Mutations in an antibody Fv modelled against chorismate mutase

The target is chorismate mutase from Alphaproteobacteria: MTELTKPDDCKSMEELRHQIDKLDIKIVKLLAKRSKFIDRATDLKSINGMPARIPDRIESVVSNAREAAQELDLDSDLVEKIWRILIEWSIQREAEIIREE

The starting Fv, numbered sequentially along each chain, is: VH: EVQLVESGGGVVQPGRSLRLSCAASGFKNKNSPSHWVRQAPGKGLEWVAVIGPLEKTKYYADSVKGRFTISRDNSKSTLYLQMNNLRAEDTAVYYCARYKYRKTGDEYQYLPTFAYWGQGTLVTVSS VL: QSVLTQPPSVSAAPGQKVTISCSGSSSKIGGDSVSWYQQLPGTAPKLLIYDNSERQSGIPDRFSGSKSGTSATLGITGLQTGDEADYYCGTWNPQLNSFVFGGGTKLTVL

Predicted structure:
Amino acid sequence: MTELTKPDDCKSMEELRHQIDKLDIKIVKLLAKRSKFIDRATDLKSINGMPARIPDRIESVVSNAREAAQELDLDSDLVEKIWRILIEWSIQREAEIIREE
Amino acid sequence: EVQLVESGGGVVQPGRSLRLSCAASGFKNKNSPSHWVRQAPGKGLEWVAVIGPLEKTKYYADSVKGRFTISRDNSKSTLYLQMNNLRAEDTAVYYCARYKYRKTGDEYQYLPTFAYWGQGTLVTVSS
Amino acid sequence: QSVLTQPPSVSAAPGQKVTISCSGSSSKIGGDSVSWYQQLPGTAPKLLIYDNSERQSGIPDRFSGSKSGTSATLGITGLQTGDEADYYCGTWNPQLNSFVFGGGTKLTVL
Repeated sequence: MTELTKPDDCKSMEELRHQIDKLDIKIVKLLAKRSKFIDRATDLKSINGMPARIPDRIESVVSNAREAAQELDLDSDLVEKIWRILIEWSIQREAEIIREE
Repeated sequence: EVQLVESGGGVVQPGRSLRLSCAASGFKNKNSPSHWVRQAPGKGLEWVAVIGPLEKTKYYADSVKGRFTISRDNSKSTLYLQMNNLRAEDTAVYYCARYKYRKTGDEYQYLPTFAYWGQGTLVTVSS
Repeated sequence: QSVLTQPPSVSAAPGQKVTISCSGSSSKIGGDSVSWYQQLPGTAPKLLIYDNSERQSGIPDRFSGSKSGTSATLGITGLQTGDEADYYCGTWNPQLNSFVFGGGTKLTVL
């Protein structure tokens, strides 16, 4: 935000695309950080004797993400689709170490 | 056949350091949660520390926090315990221990229950 | 901090039955899954019972376990002199992020 030009202040499509590209890199950095938390979750689940897939937790995570989207005027159906993809990838990564179910 | 073998015990003065090793062999699940458990002479079992299979999680008993560091080298199938600032109260036989597990296909279910133990290595802290 | 309380010792004659209790604090015994360990003199501990009542492979059926509320029990029937050992209960406590052992019980076969 502090490093990005506001949408209304972009003077050309080239400038606008440059700002979007910078924002997309920030998003990817956050996803990489999230992946490190998934690895810690795998260790914790291993120590606690838990499986990778926990259905009630999945629905709670999706619900929280939808609520956050609504607070920010972002389409919550879009955010749900994104988070279900992230969750499934995370479960499969954990399942390399521990039982999925 | 699965085996855990501890080494590195000995006699040291208070305030000194030792590093214990535990070599694992024969395990199908090379990346198991791994623990240290100790037993002072004539006393009961005391849990010391755990490290997760991805080395992202370490927990310690309150009696050793800040002094002991658990680590592992998965390429060598070896678990370590670095023990700094040793005290007389740390005198014990130190065991490494691993969880019971069930294998289904390529997946492992861990039960937080010690099915596998080494023979132990003695650490004596005295002047 | 967390404490699992076991009687310090128990004894019975060969062929008899004995029980060893393991009780936690006023709320729970630390976790949902209690395990029991036998330690023969001069040896490493050996797993007897896991998940409260399941026998480890190779453990005779005269060893049994149960759990009720804040207490768990190891039962041994048909006592043999080879059963003289120290016995420990234990559980992983995910709230404290620690494994907790009971104080141990010395079994003497008279």

Every structure and binding outcome described here is computed rather than measured.

The first round makes VH Glu107→Gln. The CDR-H3 glutamate rests against target Arg99, close to the like charge of target Glu100. The predicted interface is more stable, and the variant becomes the baseline. Glutamine keeps the Arg99 contact and hydrogen-bonds to the Glu100 backbone, probably benefiting from a similar shape without the repulsion.

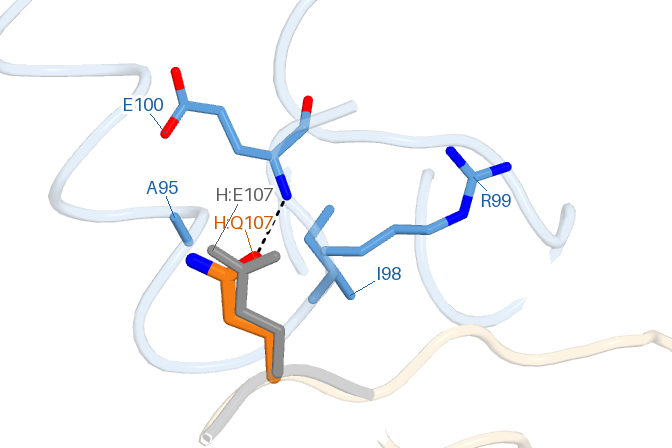
VH Glu107→Gln beside target Arg99 and Glu100, with the old side chain gray, the new one orange and target residues blue. Here and below, any dashes link polar atoms that lie close in one sampled model; the description keeps to bonds found in a majority of the models.

Round two combines VH Pro33→Val + Tyr99→Asp + Tyr110→Phe. The proline touches target Ser46 and Ile47, VH Tyr99 packs against Ile47 and bonds to its backbone, and VH Tyr110 meets Ser46 and Ile98. Predicted binding strength shrinks sharply, and the baseline stays. No reliable pose emerges to explain why, though a carboxylate beside the hydrophobic Ile47 could be costly.

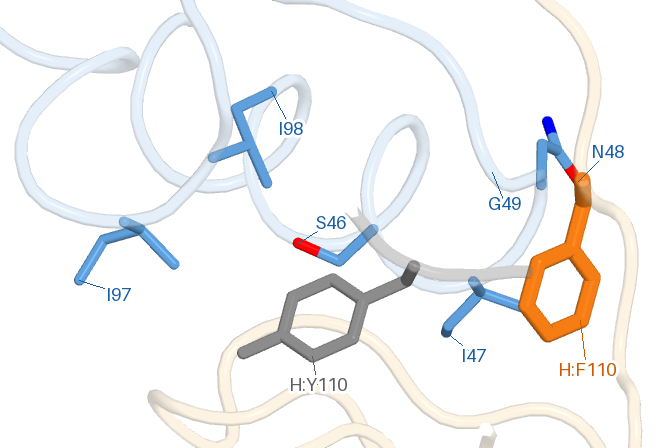
VH Tyr110→Phe laid onto the earlier pose, near target Ser46, Ile97 and Ile98.

Round three tries VH Leu54→Met + Tyr99→Val + Tyr108→His. The CDR-H2 leucine contacts target Asp39, Thr42 and Ile97, VH Tyr99 holds Ile47, and VH Tyr108 pairs backbones with Arg99. Modelled affinity is roughly preserved, leaving the baseline unchanged. In a shifted pose, methionine retains the leucine's partners, valine loses contact, and histidine lies against target Ile98 and Arg99. Gains and losses may cancel.

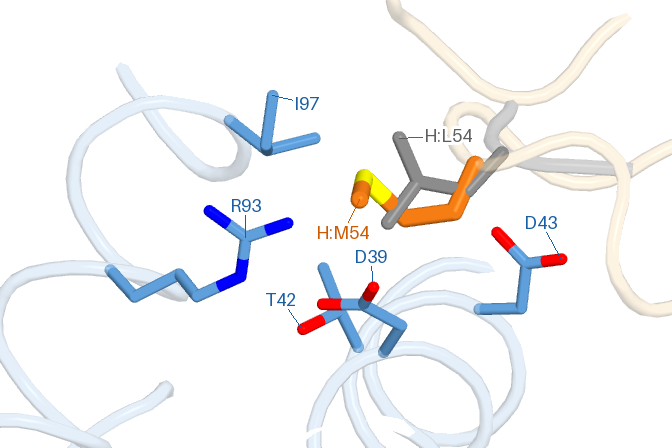
VH Leu54→Met near target Asp39, Thr42, Asp43 and Ile97.

Round four makes VH Tyr110→Glu, replacing the ring against target Ser46 and Ile98. The predicted outcome is no real change in binding, and tyrosine stays. Glutamate hydrogen-bonds to Ser46, perhaps compensating for the lost packing.

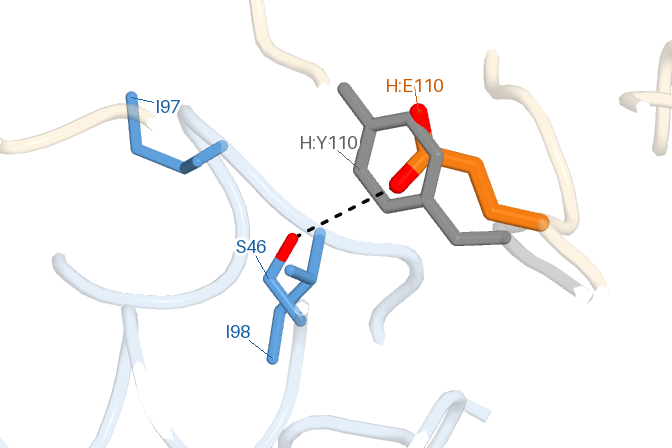
VH Tyr110→Glu near target Ser46, Ile97 and Ile98.

Round five tests VH Thr57→Ile. The threonine hydrogen-bonds to target Arg40, bonds through its backbone to Asp43, and touches Leu44 and Ile47. Calculations indicate that the mutation is about neutral toward complex formation, and it is not adopted. Isoleucine keeps the backbone bond and packs against all four residues, so nonpolar contact apparently can replace the hydroxyl's bond.

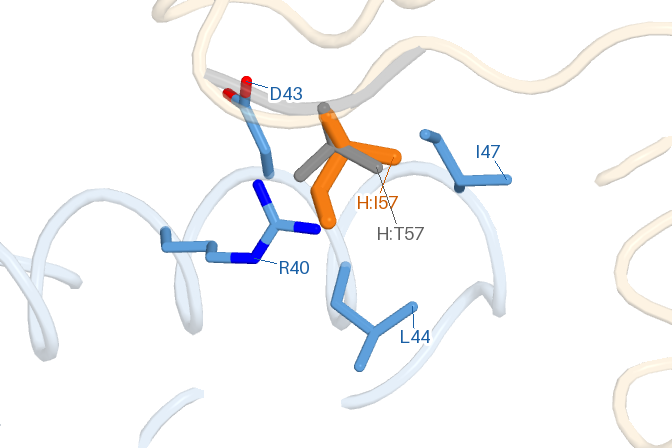
VH Thr57→Ile among target Arg40, Asp43, Leu44 and Ile47.

Round six brings VH Asn31→Phe + Lys56→Leu + Tyr108→Ser. The CDR-H1 asparagine has no lasting contact, the lysine lies along target Asp39, Arg40 and Asp43, and the tyrosine pairs backbones with Arg99. The modelled interface is much more stable, and all three enter the baseline. Phenylalanine reaches target Ile97, leucine packs against the lysine's former partners, and serine touches Arg99 and bonds to the Glu100 backbone. Covering Ile97 and removing a positive charge beside Arg40 may both help, but their shares cannot be separated.

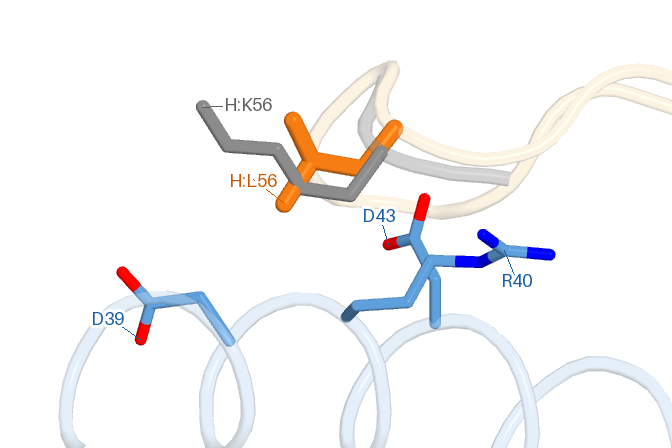
VH Lys56→Leu beside target Asp39, Arg40 and Asp43.

Round seven combines VH Pro33→Ala + Tyr59→Ile + Tyr110→Met. The proline sits against target Ser46 and Ile47, and VH Tyr59 only grazes the target. VH Tyr110 contacts Ser46 and Ile98 and now bonds to the Ile97 backbone. Predicted affinity falls steeply, so the baseline holds. Isoleucine reaches Ile47, but alanine and methionine make only glancing contact, suggesting that the fit around Ser46 has loosened.

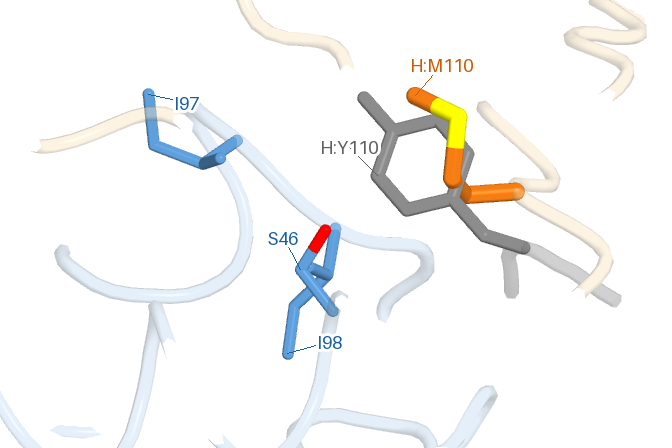
VH Tyr110→Met near target Ser46, Ile97 and Ile98.

Round eight makes VH Pro53→Gln + VH Tyr101→Thr + VL Trp92→Met. The proline fits against target Asp43, Ser46 and Ile97. The tyrosine covers Arg99 and Glu100, bonding to the latter's backbone, while the CDR-L3 tryptophan touches Ile47 and hydrogen-bonds to Asn48. The computed outcome is a large loss of binding, and the set is dropped. Glutamine loses Ser46, threonine disengages, and methionine keeps Ile47 without the Asn48 bond. Any of these losses could contribute.

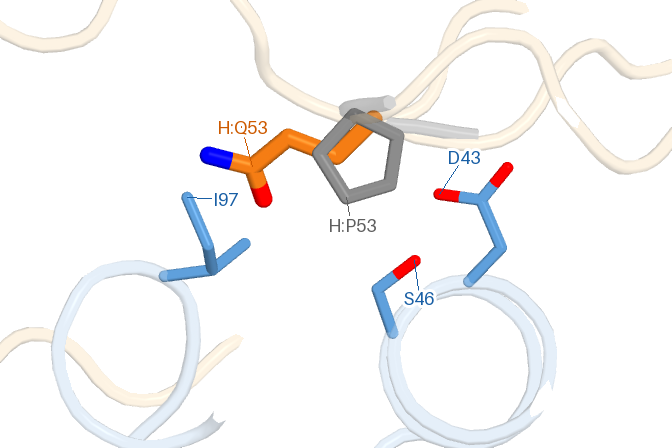
VH Pro53→Gln near target Asp43, Ser46 and Ile97.

Round nine tries VH Phe31→Trp + Gly52→Phe + Leu54→Glu. The phenylalanine and leucine both touch target Ile97, the leucine also meets Asp39 and Thr42, and the glycine skims Asp43 and Ile47. Calculations indicate that the set strongly disfavors complex formation, and it is discarded. Without a dependable pose the cause is uncertain, but a ring may crowd the glycine's site, and glutamate may repel target Asp39 and Asp43.

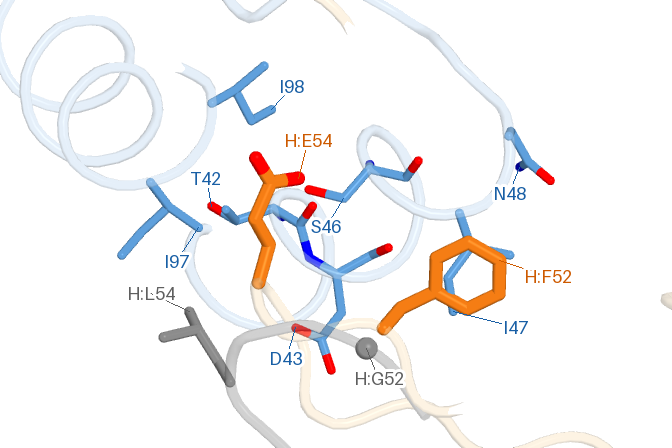
VH Gly52→Phe + Leu54→Glu laid onto the earlier pose, near target Thr42, Asp43, Ile47 and Ile97.

Round ten makes VH Pro112→Gln, at a CDR-H3 position that brushes target Ile47, Asn48 and Gly49. The predicted interface is less stable, and proline stays. Glutamine bonds to the Ile47 backbone and touches Asn48, while VH Gln107 leaves target Pro51. Proline's restraint on the loop may be worth more than the new bond.

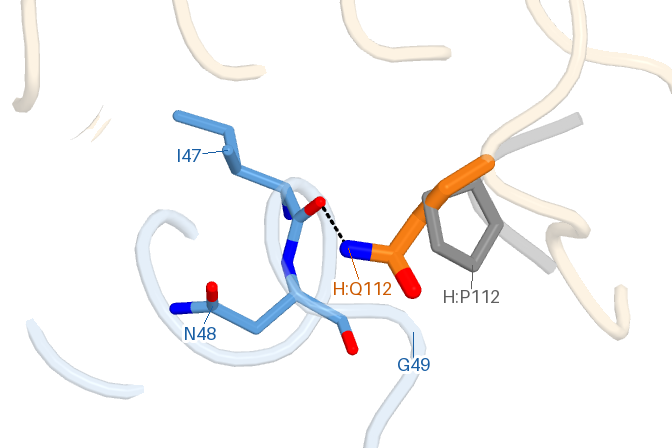
VH Pro112→Gln beside target Ile47, Asn48 and Gly49.

Round eleven tests VH Tyr101→Val, replacing the residue that covers target Arg99 and Glu100. Modelled binding strength shrinks, and the baseline is kept. Valine makes no steady contact, and VH Gln107 loses target Pro51 and Arg53. In this setting, the shorter side chain seems to leave CDR-H3 less well seated.

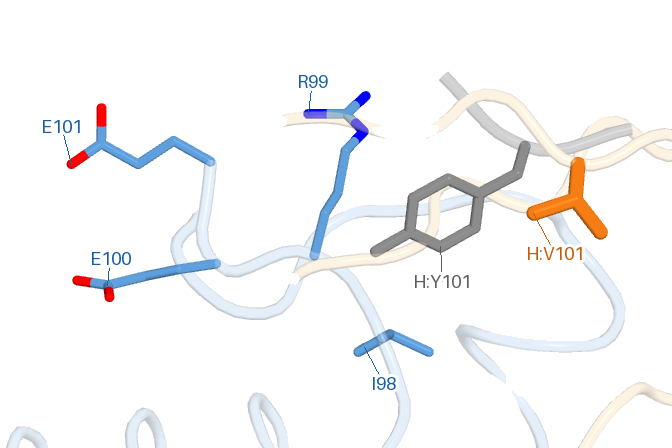
VH Tyr101→Val near target Arg99, Glu100 and Glu101.

Round twelve combines VH Lys28→Thr + VH Tyr101→Val + VL Gln56→Ala. The lysine touches target Glu101, the tyrosine meets Arg99 and Glu100, and the glutamine makes no regular contact. Predicted affinity slips, so none is adopted. No new side chain engages the target, and VH Gln107 again loses Pro51 and Arg53. The valine alone could account for this.

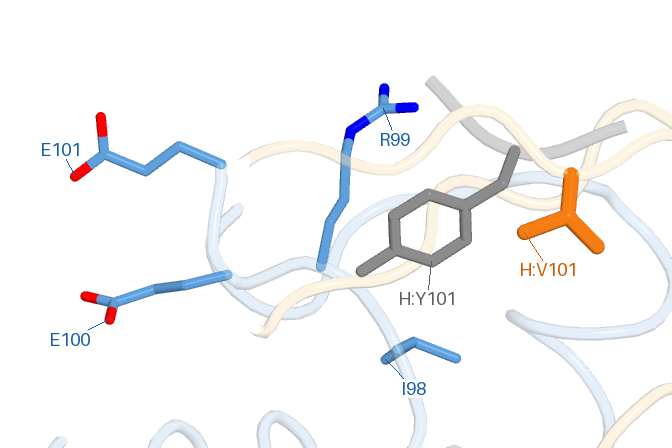
VH Tyr101→Val near target Ile98, Arg99, Glu100 and Glu101.

Round thirteen makes VH Lys28→Thr + Tyr101→Val + Gln109→Arg. The first two residues contact the target's tail as before, while the glutamine touches target Pro51 and bonds to the Gly49 backbone. The predicted outcome is a gain in binding, and this becomes the baseline. Arginine keeps those contacts and adds packing on Gly49. Valine now reaches target Glu100 and Glu101, though threonine only grazes the tail. Since both VH partners also appeared in round twelve, arginine is the likeliest source of the gain, perhaps by seating the loop so that valine can engage.

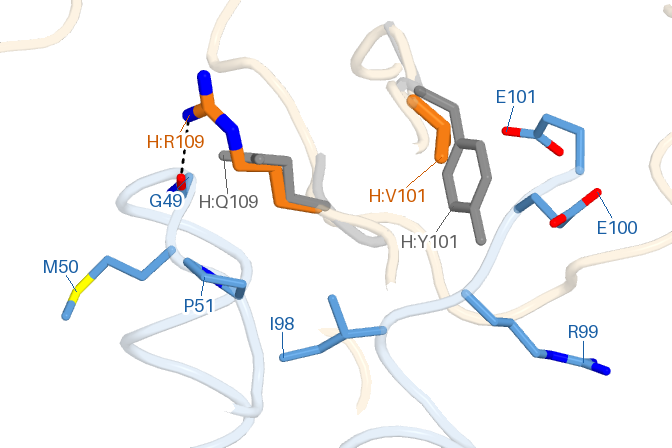
VH Gln109→Arg + Tyr101→Val near target Gly49, Pro51, Glu100 and Glu101.

Round fourteen tries VH Phe31→Leu + VH Leu54→Ile + VL Pro94→Val. Both VH residues lie against target Ile97, the leucine also meets Asp39 and Thr42, and the proline skims Asn48. Calculations indicate that the set strongly disfavors complex formation, and the baseline remains. Both Ile97 contacts survive, but isoleucine loses Thr42, VH Leu56 leaves Asp39 and Arg40, and VH Glu55 approaches the like-charged Asp39. Branching near the backbone at position 54 may displace CDR-H2.

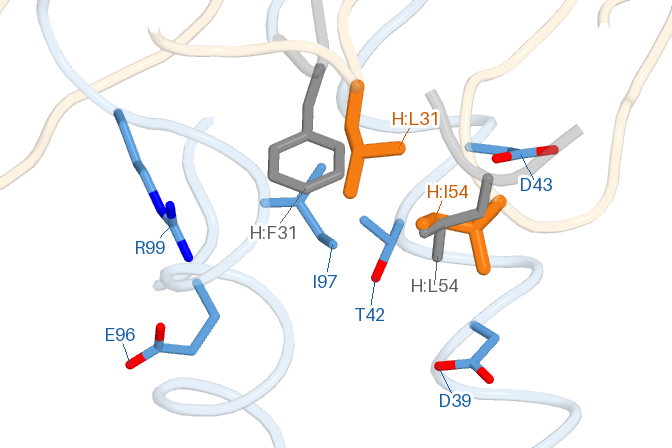
VH Leu54→Ile + Phe31→Leu near target Asp39, Thr42 and Ile97.

Round fifteen combines VH Phe27→Ile + Leu54→His + Leu56→Val. The phenylalanine brushes target Glu101, while the leucines together cover Asp39, Arg40, Thr42, Asp43 and Ile97. The modelled interface is far less stable, and the set is dropped. No trustworthy pose is available to show why, though altering both leucines may spoil the fit against this helix.

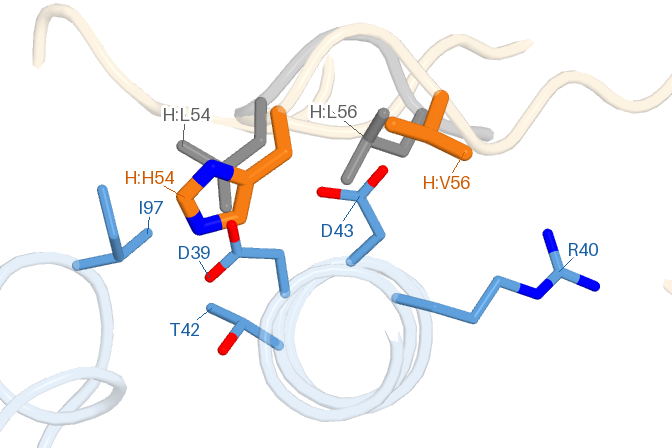
VH Leu54→His + Leu56→Val near target Asp39, Arg40, Asp43 and Ile97.

Round sixteen makes VH Ile51→Leu + Arg109→Lys + Tyr110→Arg. The isoleucine grazes target Ile47, the arginine holds Gly49 and Pro51, and the tyrosine contacts Ser46, Ile97 and Ile98. Predicted binding strength shrinks greatly, and the baseline stands. Leucine makes no steady contact, lysine lies beside the like-charged target Arg99, and the new arginine keeps only the Ile97 backbone bond. Lost packing and repulsion probably combine.

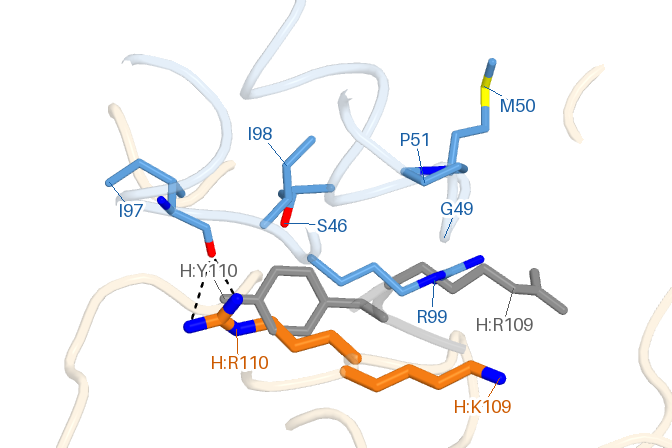
VH Arg109→Lys + Tyr110→Arg near target Ser46, Gly49, Pro51 and Arg99.

The best design is that of round thirteen, carrying VH Lys28→Thr + Asn31→Phe + Lys56→Leu + Tyr101→Val + Glu107→Gln + Tyr108→Ser + Gln109→Arg. It is predicted to bind far better than the start, with a confidently modelled interface. Its sequence is: VH: EVQLVESGGGVVQPGRSLRLSCAASGFTNKFSPSHWVRQAPGKGLEWVAVIGPLELTKYYADSVKGRFTISRDNSKSTLYLQMNNLRAEDTAVYYCARYKVRKTGDQSRYLPTFAYWGQGTLVTVSS VL: QSVLTQPPSVSAAPGQKVTISCSGSSSKIGGDSVSWYQQLPGTAPKLLIYDNSERQSGIPDRFSGSKSGTSATLGITGLQTGDEADYYCGTWNPQLNSFVFGGGTKLTVL

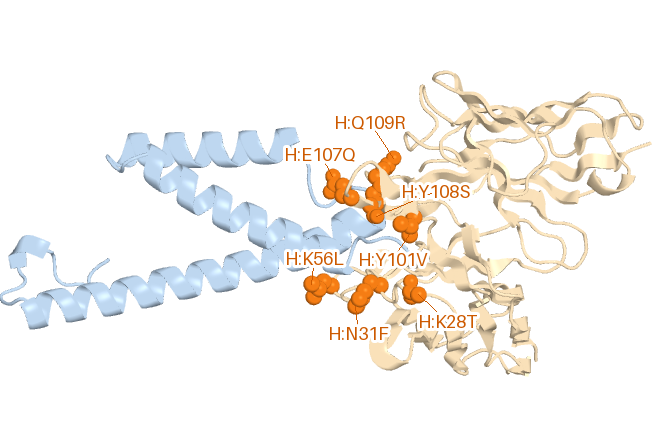
The whole final complex, with the target pale blue, the binder pale orange and side chains differing from the start as orange spheres.

The predictions favor close, largely nonpolar packing on the target helix from Asp39 to Ile47 and on nearby Ile97. VH Phe31, Pro33, Pro53, Leu54 and Leu56 provide it, CDR-H2 backbone bonds hold Asp43, and VL Trp92 meets Ile47 and Asn48. Most evidence for these residues comes from combined mutations. VH position 57 accepts threonine or isoleucine, and methionine at 54 and valine at 99 are tolerated in one combination.

Along the target's loop and tail, the models favor polar side chains that reach backbone groups: VH Arg109 at Gly49, Gln107 at Arg53, Ser108 at Glu100 and Tyr110 at Ile97, although glutamate served at 110 on an early baseline. VH Lys103 adds a salt bridge to target Glu100. The predictions argue against an acid at VH 107, glutamine in place of VH Pro112, and shortening VH Tyr101 without Arg109. More tentatively, they discourage bulk at VH 52, replacement of VH Pro33 or Pro53, and like charges beside target Asp39 or Arg99.